Student: The target is a C-type lysozyme inhibitor domain-containing protein from Alphaproteobacteria: MAPLALSACASTQTVLSRPATEVYRTDLSVNKVAFCLANKNNVAVLDQDDGAKIVLLKNGYRAVSKAFTIYPDGRGSRVEVRDGFKTLGGIWKQCVLPARGA

The starting antibody Fv, numbered sequentially along each chain, is: VH: QVQLVQSGAEVKKPGASVKVSCKASGYTFTNNEMHWVRQAPGQGLEWVGWIHPLFGLRFYAQKFRGRVTMTRDTSISTAYMELSRLRSDDTAVYYCAREGDDGYEGLLAYWGRGTLVTVSS VL: QAVLTQPPSVSGAPGQRVTISCTGSSSNNLGDNYVHWYQQLPGTAPKLLIYGNNKRPSGVPDRFSGSKSGTSASLAITGLQAEDEADYYCQSDDGKHVSAVFGGGTQLTVL

Co-folded model of the target and the binder:
């Protein structure tokens, strides 16, 4: 019973309707960011209008914990992060933070 | 009552493109995914992909990526599927089908009547 | 593209019981995924028949039932009637829950 209420609040459309909680800019292309996020988390890359891509991280109840919208930004990308609910850490940051010495 | 009204039959030559429409009524168009499913003559159902009208989020079956584009016009509650570089084995009835409201992923609760697309030389 | 396996055809006499199986593949073993069933009468669009493994939409007679066990799902039709002659498709999703996956379909003949 308890996780179902959180799952309803964290549906894809609900999370995508929220303001971004974090924004990252990177020199990595949209495809590189999207596939990094998708591969590290074993999820699919979704398409959106205007060349944007979306990656959704879901928990074991299929509720969205984080949503990433990846927009073209010159030769790189602008990544908007939206939280479904609070999570600690995550390997996704490797996909959006600049490489050391860049 | 949910209704999905599709555009009329099309006859195309190989190499052309076709754009099929699906006009929805009886619900809030932006609330539910719209799926596209095709059926070649005498064959089974083959899933093509989906679009969610609210933000245009979409996902295509691998077989069709690069040839299919799904769009929508929310002002007239209409979803579209365009298939390019047609070949004879694209001859099929193309259905739009709306996701159900029950929280079951991939549940196709309401179907259009289908649009026959014939590709012949 | 992954396909769920169904027998190509089944038959039964009026009043009899028939079952139609739906078995996963190596890429989709049905696991904890829900299975839905559609009936397609000749010359018509598919119609939702069973959803969520075993639930009937309003208007579907209770002689239609669904079940799921492990890597297999089943549609049962009791009290078979002539109007049940149709094609039947099972459907589930892939392991990433973004794609629909259909069975190959089963043609039911009422003898």
């Amino acid at each position: 019973m308890a996780p179902l209420a959180l799952s309803a609040c964290a549906s894809t459309q609900t999370v995508l309707s929220r303001p971004a909680t974090e924004v990252y800019r990177t020199d990595l292309s949209v495809n590189k960011v999207a596939f990094c996020l998708a591969n590290k988390n074993n999820v699919a890359v979704l398409d959106q209008d205007d060349g944007a891509k979306i990656v959704l991280l879901k928990n074991g109840y299929r509720a969205v914990s984080k949503a990433f919208t990846i927009y073209p930004d010159g030769r790189g990308s602008r990544v908007e992060v939206r939280d479904g609910f609070k999570t600690l850490g995550g390997i996704w940051k490797q996909c959006v933070l600049p490489a050391r010495g860049a | 009552q949910v209704q999905l009204v599709q555009s009329g039959a099309e006859v195309k030559k190989p190499g052309a493109s076709v754009k099929v429409s699906c006009k929805a009524s009886g619900y809030t168009f932006t609330n539910n995914e719209m799926h596209w499913v095709r059926q070649a003559p005498g064959q089974g159902l083959e899933w093509v992909g989906w679009i969610h009208p609210l933000f245009g989020l979409r996902f295509y079956a691998q077989k069709f990526r690069g040839r299919v584009t799904m769009t929508r016009d929310t002002s007239i509650s209409t979803a579209y599927m365009e298939l390019s570089r047609l070949r004879s084995d694209d001859t099929a009835v193309y259905y739009c089908a709306r996701e159900g409201d029950d929280g079951y992923e991939g549940l196709l609760a309401y179907w259009g009547r289908g649009t026959l697309v014939t590709v012949s030389s | 593209q992954a396909v769920l396996t169904q027998p190509p055809s089944v038959s039964g006499a009026p009043g009899q019981r028939v079952t139609i199986s739906c078995t996963g593949s190596s890429s989709n073993n049905l696991g904890d995924n829900y299975v839905h069933w559609y009936q397609q009468l000749p010359g018509t669009a598919p119609k939702l028949l069973i959803y969520g493994n075993n639930k009937r939409p309003s208007g579907v007679p209770d002689r239609f039932s669904g079940s799921k066990s492990g890597t297999s799902a089943s549609l049962a039709i009791t009290g078979l009637q002539a109007e049940d002659e149709a094609d039947y498709y099972c459907q589930s999703d892939d392991g990433k829950h973004v794609s629909a996956v259909f069975g190959g379909g089963t043609q039911l003949t009422v003898l």

Tutor: Every structure and binding change here is a computer prediction, not a lab measurement.

Student: The first round is VH G56→S, at a CDR-H2 glycine that grazes target D47 and Q48. If I order it, should I expect better or worse binding?

Tutor: Worse; predicted binding drops. The variant has no reliable pose, so contacts can't explain why. The loop may need glycine's small size or backbone freedom. The starting design remains the parent, the one we build on.

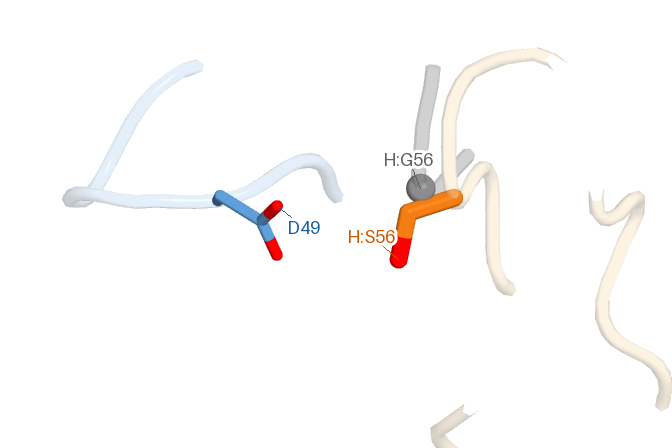
VH G56→S near target D49, with the old side chain in gray, the new in orange and target residues in blue. The close-ups each come from a single predicted structure, whose polar contacts are dashed; the text goes by what most predictions agree on, which may be fewer bonds.

Student: VH L57 rests against target L16 and I54, while VL G95 in CDR-L3 has no consistent contact. In which direction does VH L57→I/VL G95→D push binding?

Tutor: Upward, by prediction. VH I57 keeps target I54 and trades the helical L16 for the strand residue L46, while VL D95 still has no regular partner. Isoleucine branches close to the backbone and may fit that hydrophobic patch better, but neither mutation is tested alone. Both go into the new parent.

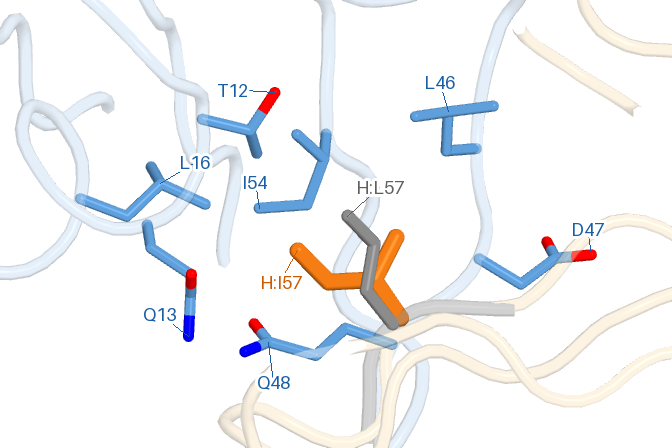
VH L57→I among target T12, Q13, L16, L46, D47, Q48 and I54.

Student: VH G56 now skims target D47, Q48 and D49, and VH F59 lies on target A44 and L46. How would binding shift with VH G56→H/VH F59→L?

Tutor: It is predicted to weaken sharply, and no dependable pose emerges. Histidine might crowd the loop while leucine covers less hydrophobic surface, but their effects can't be separated. The parent stays.

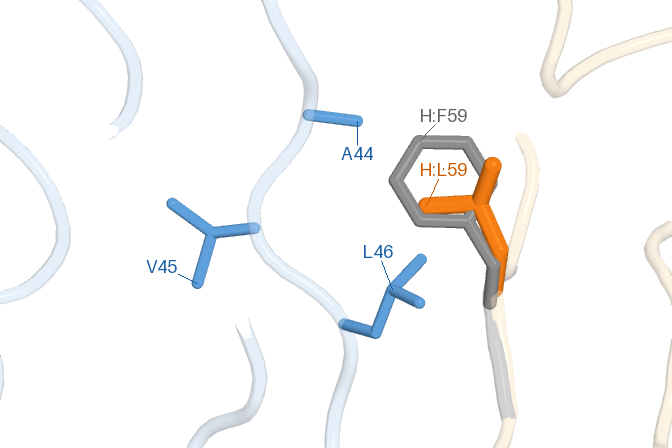
VH F59→L beside target A44, V45 and L46.

Student: VL H97 in CDR-L3 leans on target R62. Would VL H97→S hurt the binder's grip?

Tutor: Yes, modelled binding weakens, so histidine stays. The variant's placement is too uncertain to read contacts from. A ring offers arginine a broad surface, which serine probably can't replace.

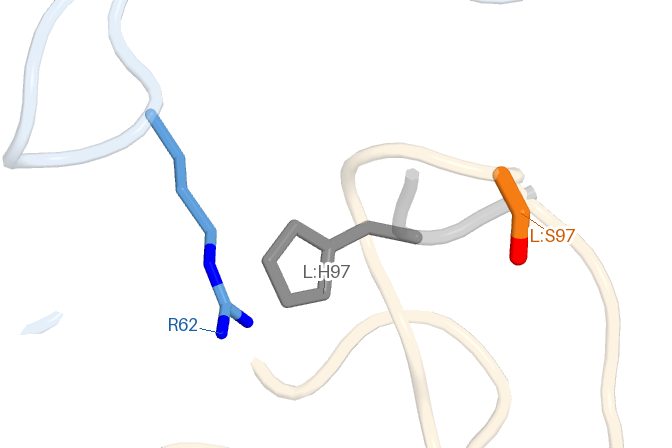
VL H97→S, overlaid on the parent's pose, beside target R62.

Student: VH R58 lies against target D47, shares a backbone hydrogen bond with it, and forms a salt bridge with target D49. How does VH R58→F rank against the parent?

Tutor: The variant appears stronger in the prediction and becomes the parent. VH F58 keeps the backbone bond and spreads across target D47, Q48 and D49. VH G56 gains a backbone hydrogen bond to target D49, and VH I57 reaches target Q48. A closer fit along this stretch seems to outweigh the lost salt bridge, even beside two acidic residues.

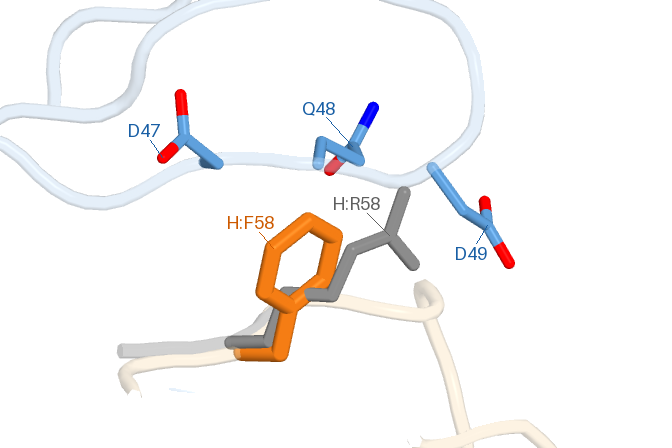
VH R58→F alongside target D47, Q48 and D49.

Student: VH H52 in CDR-H2 only brushes Q13, in a target helix. Briefly, how does VH H52→E fare?

Tutor: It fares far better in the model and is carried forward. VH E52 presses against target Q13 and hydrogen-bonds to it, plausibly because a carboxylate is a good acceptor for glutamine's amide. The VH T30 backbone also gains a bond to that glutamine, and VL Y34 settles onto target P3.

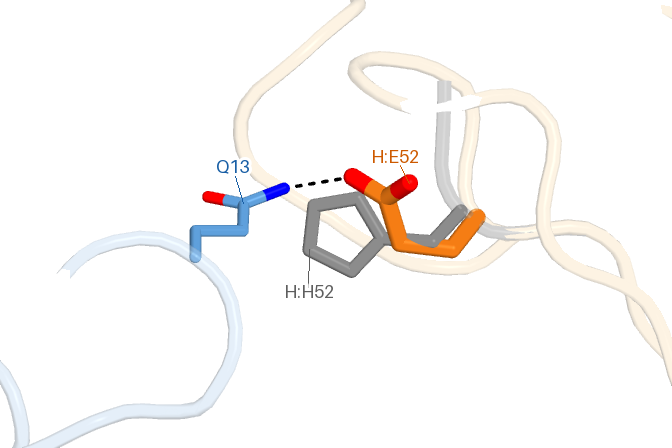
VH H52→E next to target Q13.

Student: VH D102 in CDR-H3 grazes target P3. VL Y34 in CDR-L1 hydrogen-bonds to the backbone of target M1 and A2 and rests on A2 and P3. Would ordering VH D102→S/VL Y34→F get me a better or worse binder?

Tutor: Neither; predicted binding is about the same, and the parent is kept. VH S102 lightly meets target P3 and L4, while VL F34 lies against target M1 and P3. The tyrosine's hydrogen bonds seem dispensable, at least in this pairing where a ring remains.

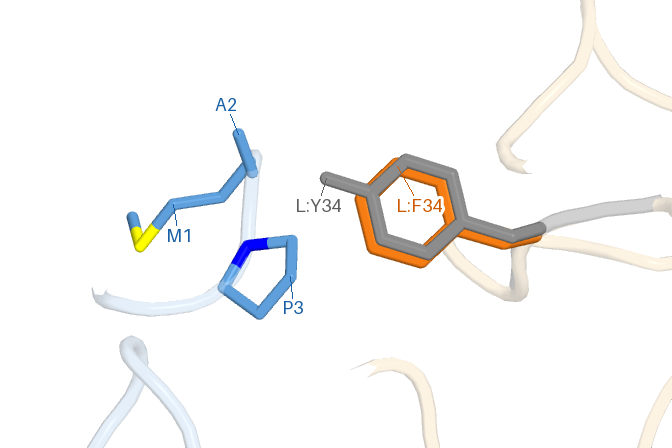
VL Y34→F with target M1, A2 and P3.

Student: VH F58 covers target D47, Q48 and D49. Which way does VH F58→M move binding?

Tutor: Downward, in the model, so phenylalanine stays. Methionine touches the same three residues and keeps the backbone bond, but VH Y104 and VL Y34 lose their packing against target P3, and VL Y34 its bond to target M1. A flexible chain may position the binder less firmly than a flat ring.

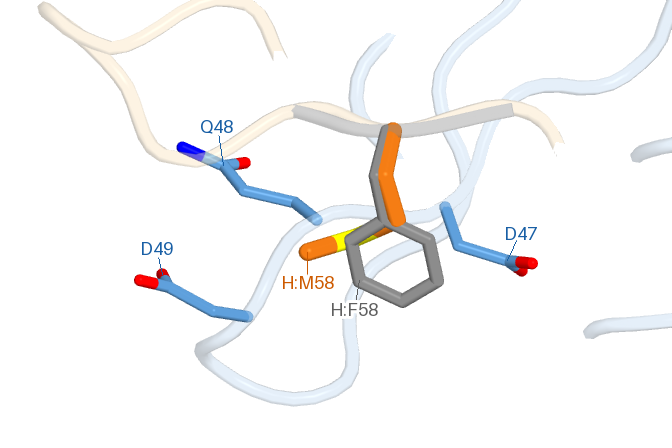
VH F58→M beside target D47, Q48 and D49.

Student: The VH G56 backbone hydrogen-bonds to that of target D49. What would happen with VH G56→D?

Tutor: Binding is expected to weaken greatly, and the mutation is dropped. The backbone bond survives, but VH D56 puts a negative charge against target D49, which loses its salt bridge to framework residue VH R72. Repulsion probably adds to a more general difficulty with side chains here, since neutral serine also loses ground.

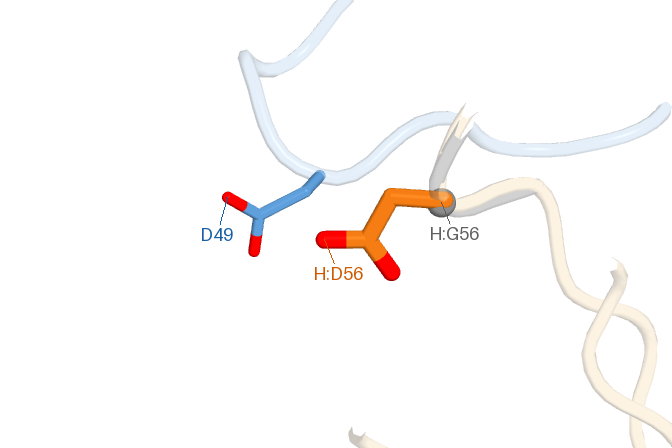
VH G56→D next to target D49.

Student: VH N31 in CDR-H1 just reaches target Q13, and VL V98 in CDR-L3 sits on target A44. Would VH N31→H/VL V98→L loosen the grip?

Tutor: Yes, severely, according to the prediction, so neither is kept. VH H31 still makes only glancing contact. VL L98 moves to target L46, and VL K96 comes off target N42, V43 and A44, although VL D93 gains a salt bridge to target R62. The longer leucine may displace CDR-L3, but the histidine could share the blame.

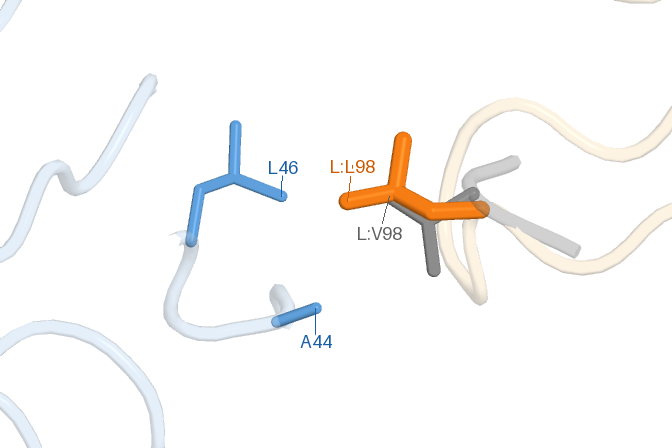
VL V98→L with target A44 and L46.

Student: VH F58→S replaces the ring lying across target D47, Q48 and D49. Which binds more strongly, variant or parent?

Tutor: The parent, by a wide predicted margin. VH S58 retains only the backbone bond to target D47, and light-chain contacts with target M1, P3 and A44 are lost. That bond apparently needs a substantial side chain packing beside it.

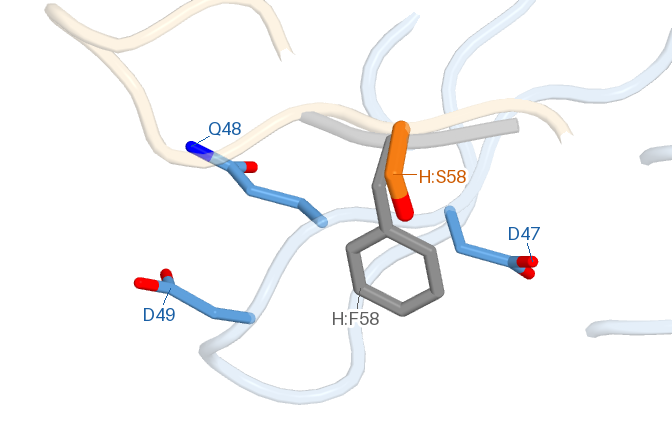
VH F58→S near target D47, Q48 and D49.

Student: VH L54 in CDR-H2 nestles against target Q13. How does VH L54→G do?

Tutor: It does worse in the prediction and is set aside. Glycine has no lasting contact, and VH E52 also stops packing against target Q13. The leucine probably helps enclose that glutamine and hold it by its polar partner.

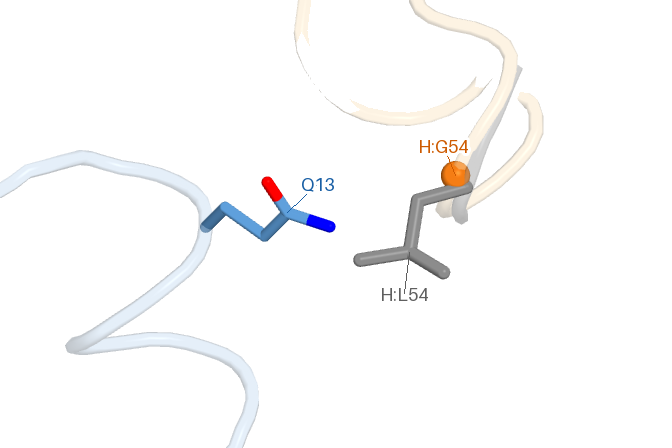
VH L54→G beside target Q13.

Student: VH F58→L/VL Y34→F changes both the ring on target D47 to D49 and the tyrosine on target M1 to P3. Before I order it, is it better or worse?

Tutor: Worse; computed binding falls, and the parent stands. VH L58 keeps the backbone bond but packs against only target D49, and VH I57 loses target Q48. VL F34 still covers target M1 to P3. Since that phenylalanine is tolerated in another pairing, leucine's reduced coverage is the likelier cause.

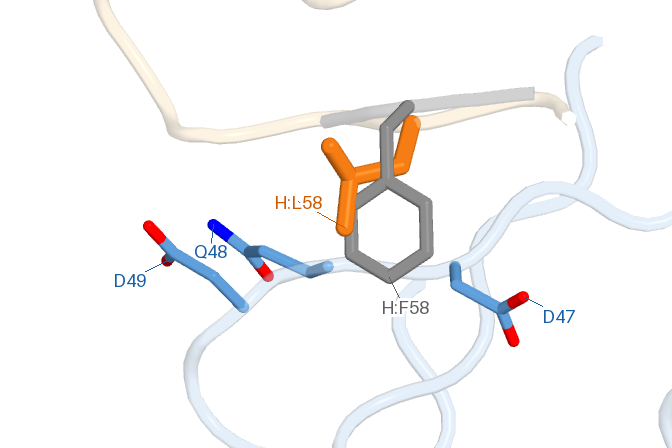
VH F58→L with target D47, Q48 and D49.

Student: VH F58→T/VH L107→A changes that same ring and a CDR-H3 leucine with no stable target contact. Where does it send binding?

Tutor: Steeply downward, as modelled, so neither carries over. VH T58 holds just the backbone bond, VH A107 stays out of steady contact, and the binder changes position. VH E105 loses its salt bridges to target K58 and R62, while VH E33 and VH E99 pair with that arginine instead. Lost ring packing would fit the serine result, though the alanine might also unsettle CDR-H3.

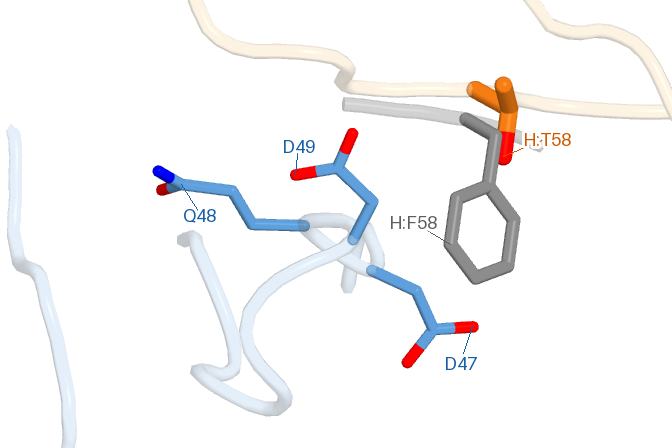
VH F58→T alongside target D47, Q48 and D49.

Student: VH F55 lies on target Q13, L16 and S17, and VH G56 bonds to the backbone of target D49. How would binding respond to VH F55→L/VH G56→M?

Tutor: The model says it would likely weaken, leaving the parent in place. Of those helix contacts VH L55 keeps only target L16, while adding a backbone bond to target Q48. VH M56 keeps its backbone bond and presses on target D49, which loses VH F58's packing and VH R72's salt bridge. Thinner helix coverage and crowding at the aspartate may both contribute.

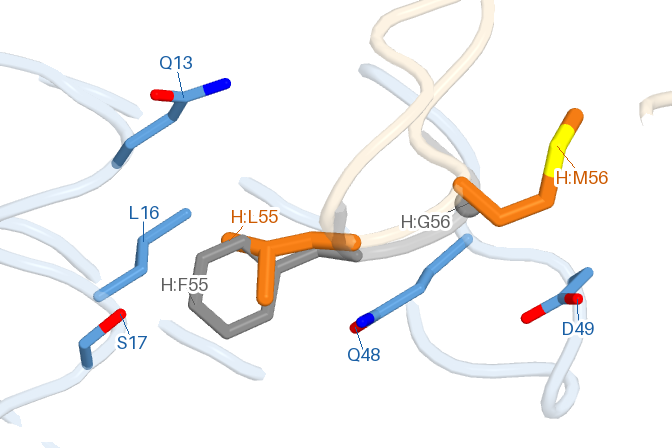
VH F55→L/VH G56→M among target Q13, L16, S17, Q48 and D49.

Student: VL Y34 holds target M1 to P3, and VL K96 runs along the target loop at N42, V43 and A44. Would VL Y34→K/VL K96→G harm binding?

Tutor: Yes, predicted binding weakens, and neither is adopted. Both positions fall out of regular contact, and VH Y104 leaves target P3. The loss of packing on two target segments is a plausible cause, though each mutation's share is unknown.

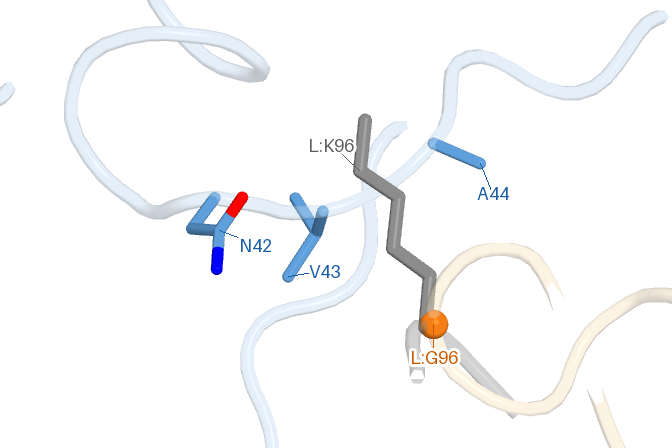
VL K96→G near target N42, V43 and A44.

Student: VH F55→S removes the ring from target Q13, L16 and S17. How do variant and parent rank?

Tutor: The parent is predicted to bind far more strongly. VH S55 makes only a backbone hydrogen bond to target Q48, the pose moves, and contacts with target M1 and P3 are lost. That Q48 bond appears in several weaker variants, so it seems a poor substitute for packing. The ring probably braces the binder against the helix.

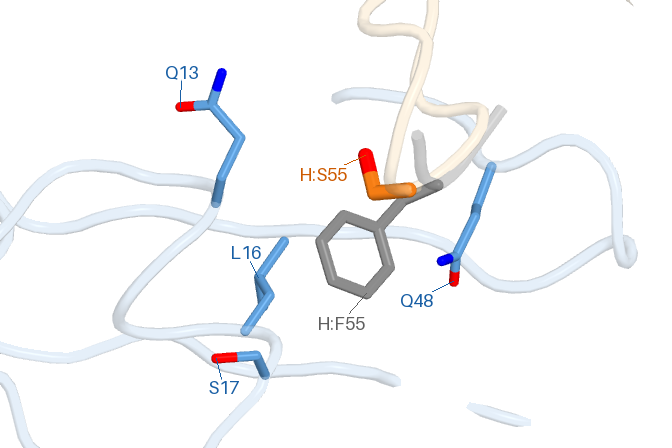
VH F55→S with target Q13, L16, S17 and Q48.

Student: VH Y104 in CDR-H3 rests on target P3. How does VH Y104→W fare?

Tutor: About equally in the prediction, so the parent is retained. Tryptophan finds no steady contact, VH E105 loses both salt bridges, and VL Y34 loses its bond to target M1, while VH D102 gains contact with target A8. The contacts don't explain why those losses cost so little.

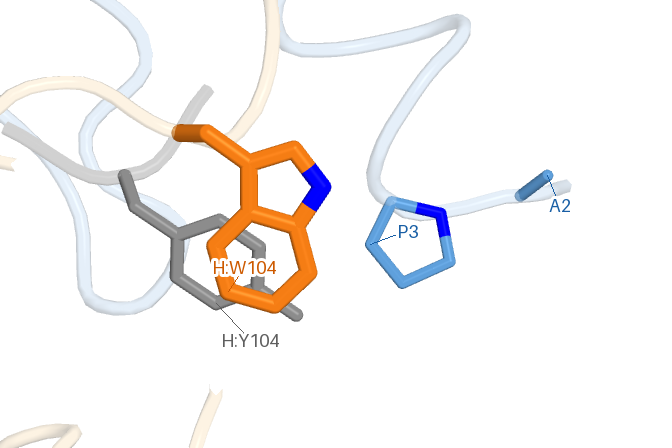
VH Y104→W beside target A2 and P3.

Student: Which design ranks highest overall?

Tutor: The one carrying VH H52→E/VH L57→I/VH R58→F/VL G95→D. It is predicted to bind far better than the start, with a confidently modelled interface: VH: QVQLVQSGAEVKKPGASVKVSCKASGYTFTNNEMHWVRQAPGQGLEWVGWIEPLFGIFFYAQKFRGRVTMTRDTSISTAYMELSRLRSDDTAVYYCAREGDDGYEGLLAYWGRGTLVTVSS VL: QAVLTQPPSVSGAPGQRVTISCTGSSSNNLGDNYVHWYQQLPGTAPKLLIYGNNKRPSGVPDRFSGSKSGTSASLAITGLQAEDEADYYCQSDDDKHVSAVFGGGTQLTVL

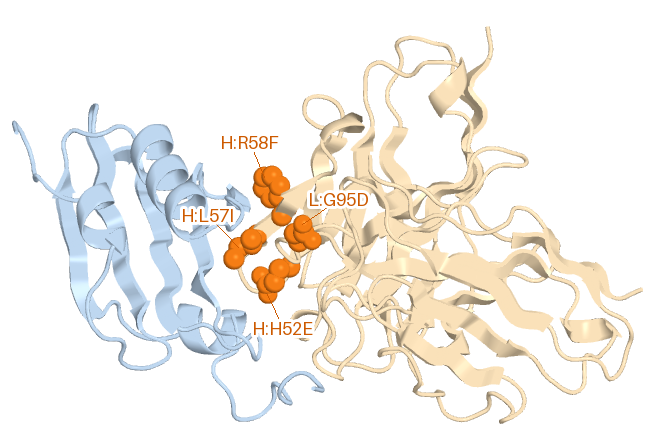
The whole final complex, with the target in pale blue, the binder in pale orange and side chains that differ from the start as orange spheres.

Student: So what does this target want from a binder?

Tutor: The predictions favor an interface centered on CDR-H2, which spans a target helix and strand. At the helix, they favor a hydrogen-bond acceptor, glutamate, at VH 52 for target Q13, with leucine at VH 54 beside it and an aromatic ring at VH 55 over target L16 and S17.

Along target L46 to D49, they favor backbone hydrogen bonds supported by broad packing: glycine at VH 56, phenylalanine at VH 58, and hydrophobic VH I57 and VH F59 against target L46. The evidence for those last two comes from paired mutations, and VH W50, which touches the same leucine, is untested.

Around that core, they favor keeping VL H97 against target R62 and, less certainly, VL K96 and a compact VL V98 on the target's N42 to A44 loop. There is more latitude near the target's N-terminus, where VL 34 and VH 104 appear to accept another aromatic residue.

They argue against adding a side chain at VH 56, especially an acidic one, and against small polar replacements for the rings at VH 55 and VH 58. A salt bridge alone is no reason to keep a residue, since at VH 58 a well-placed ring ranks above it.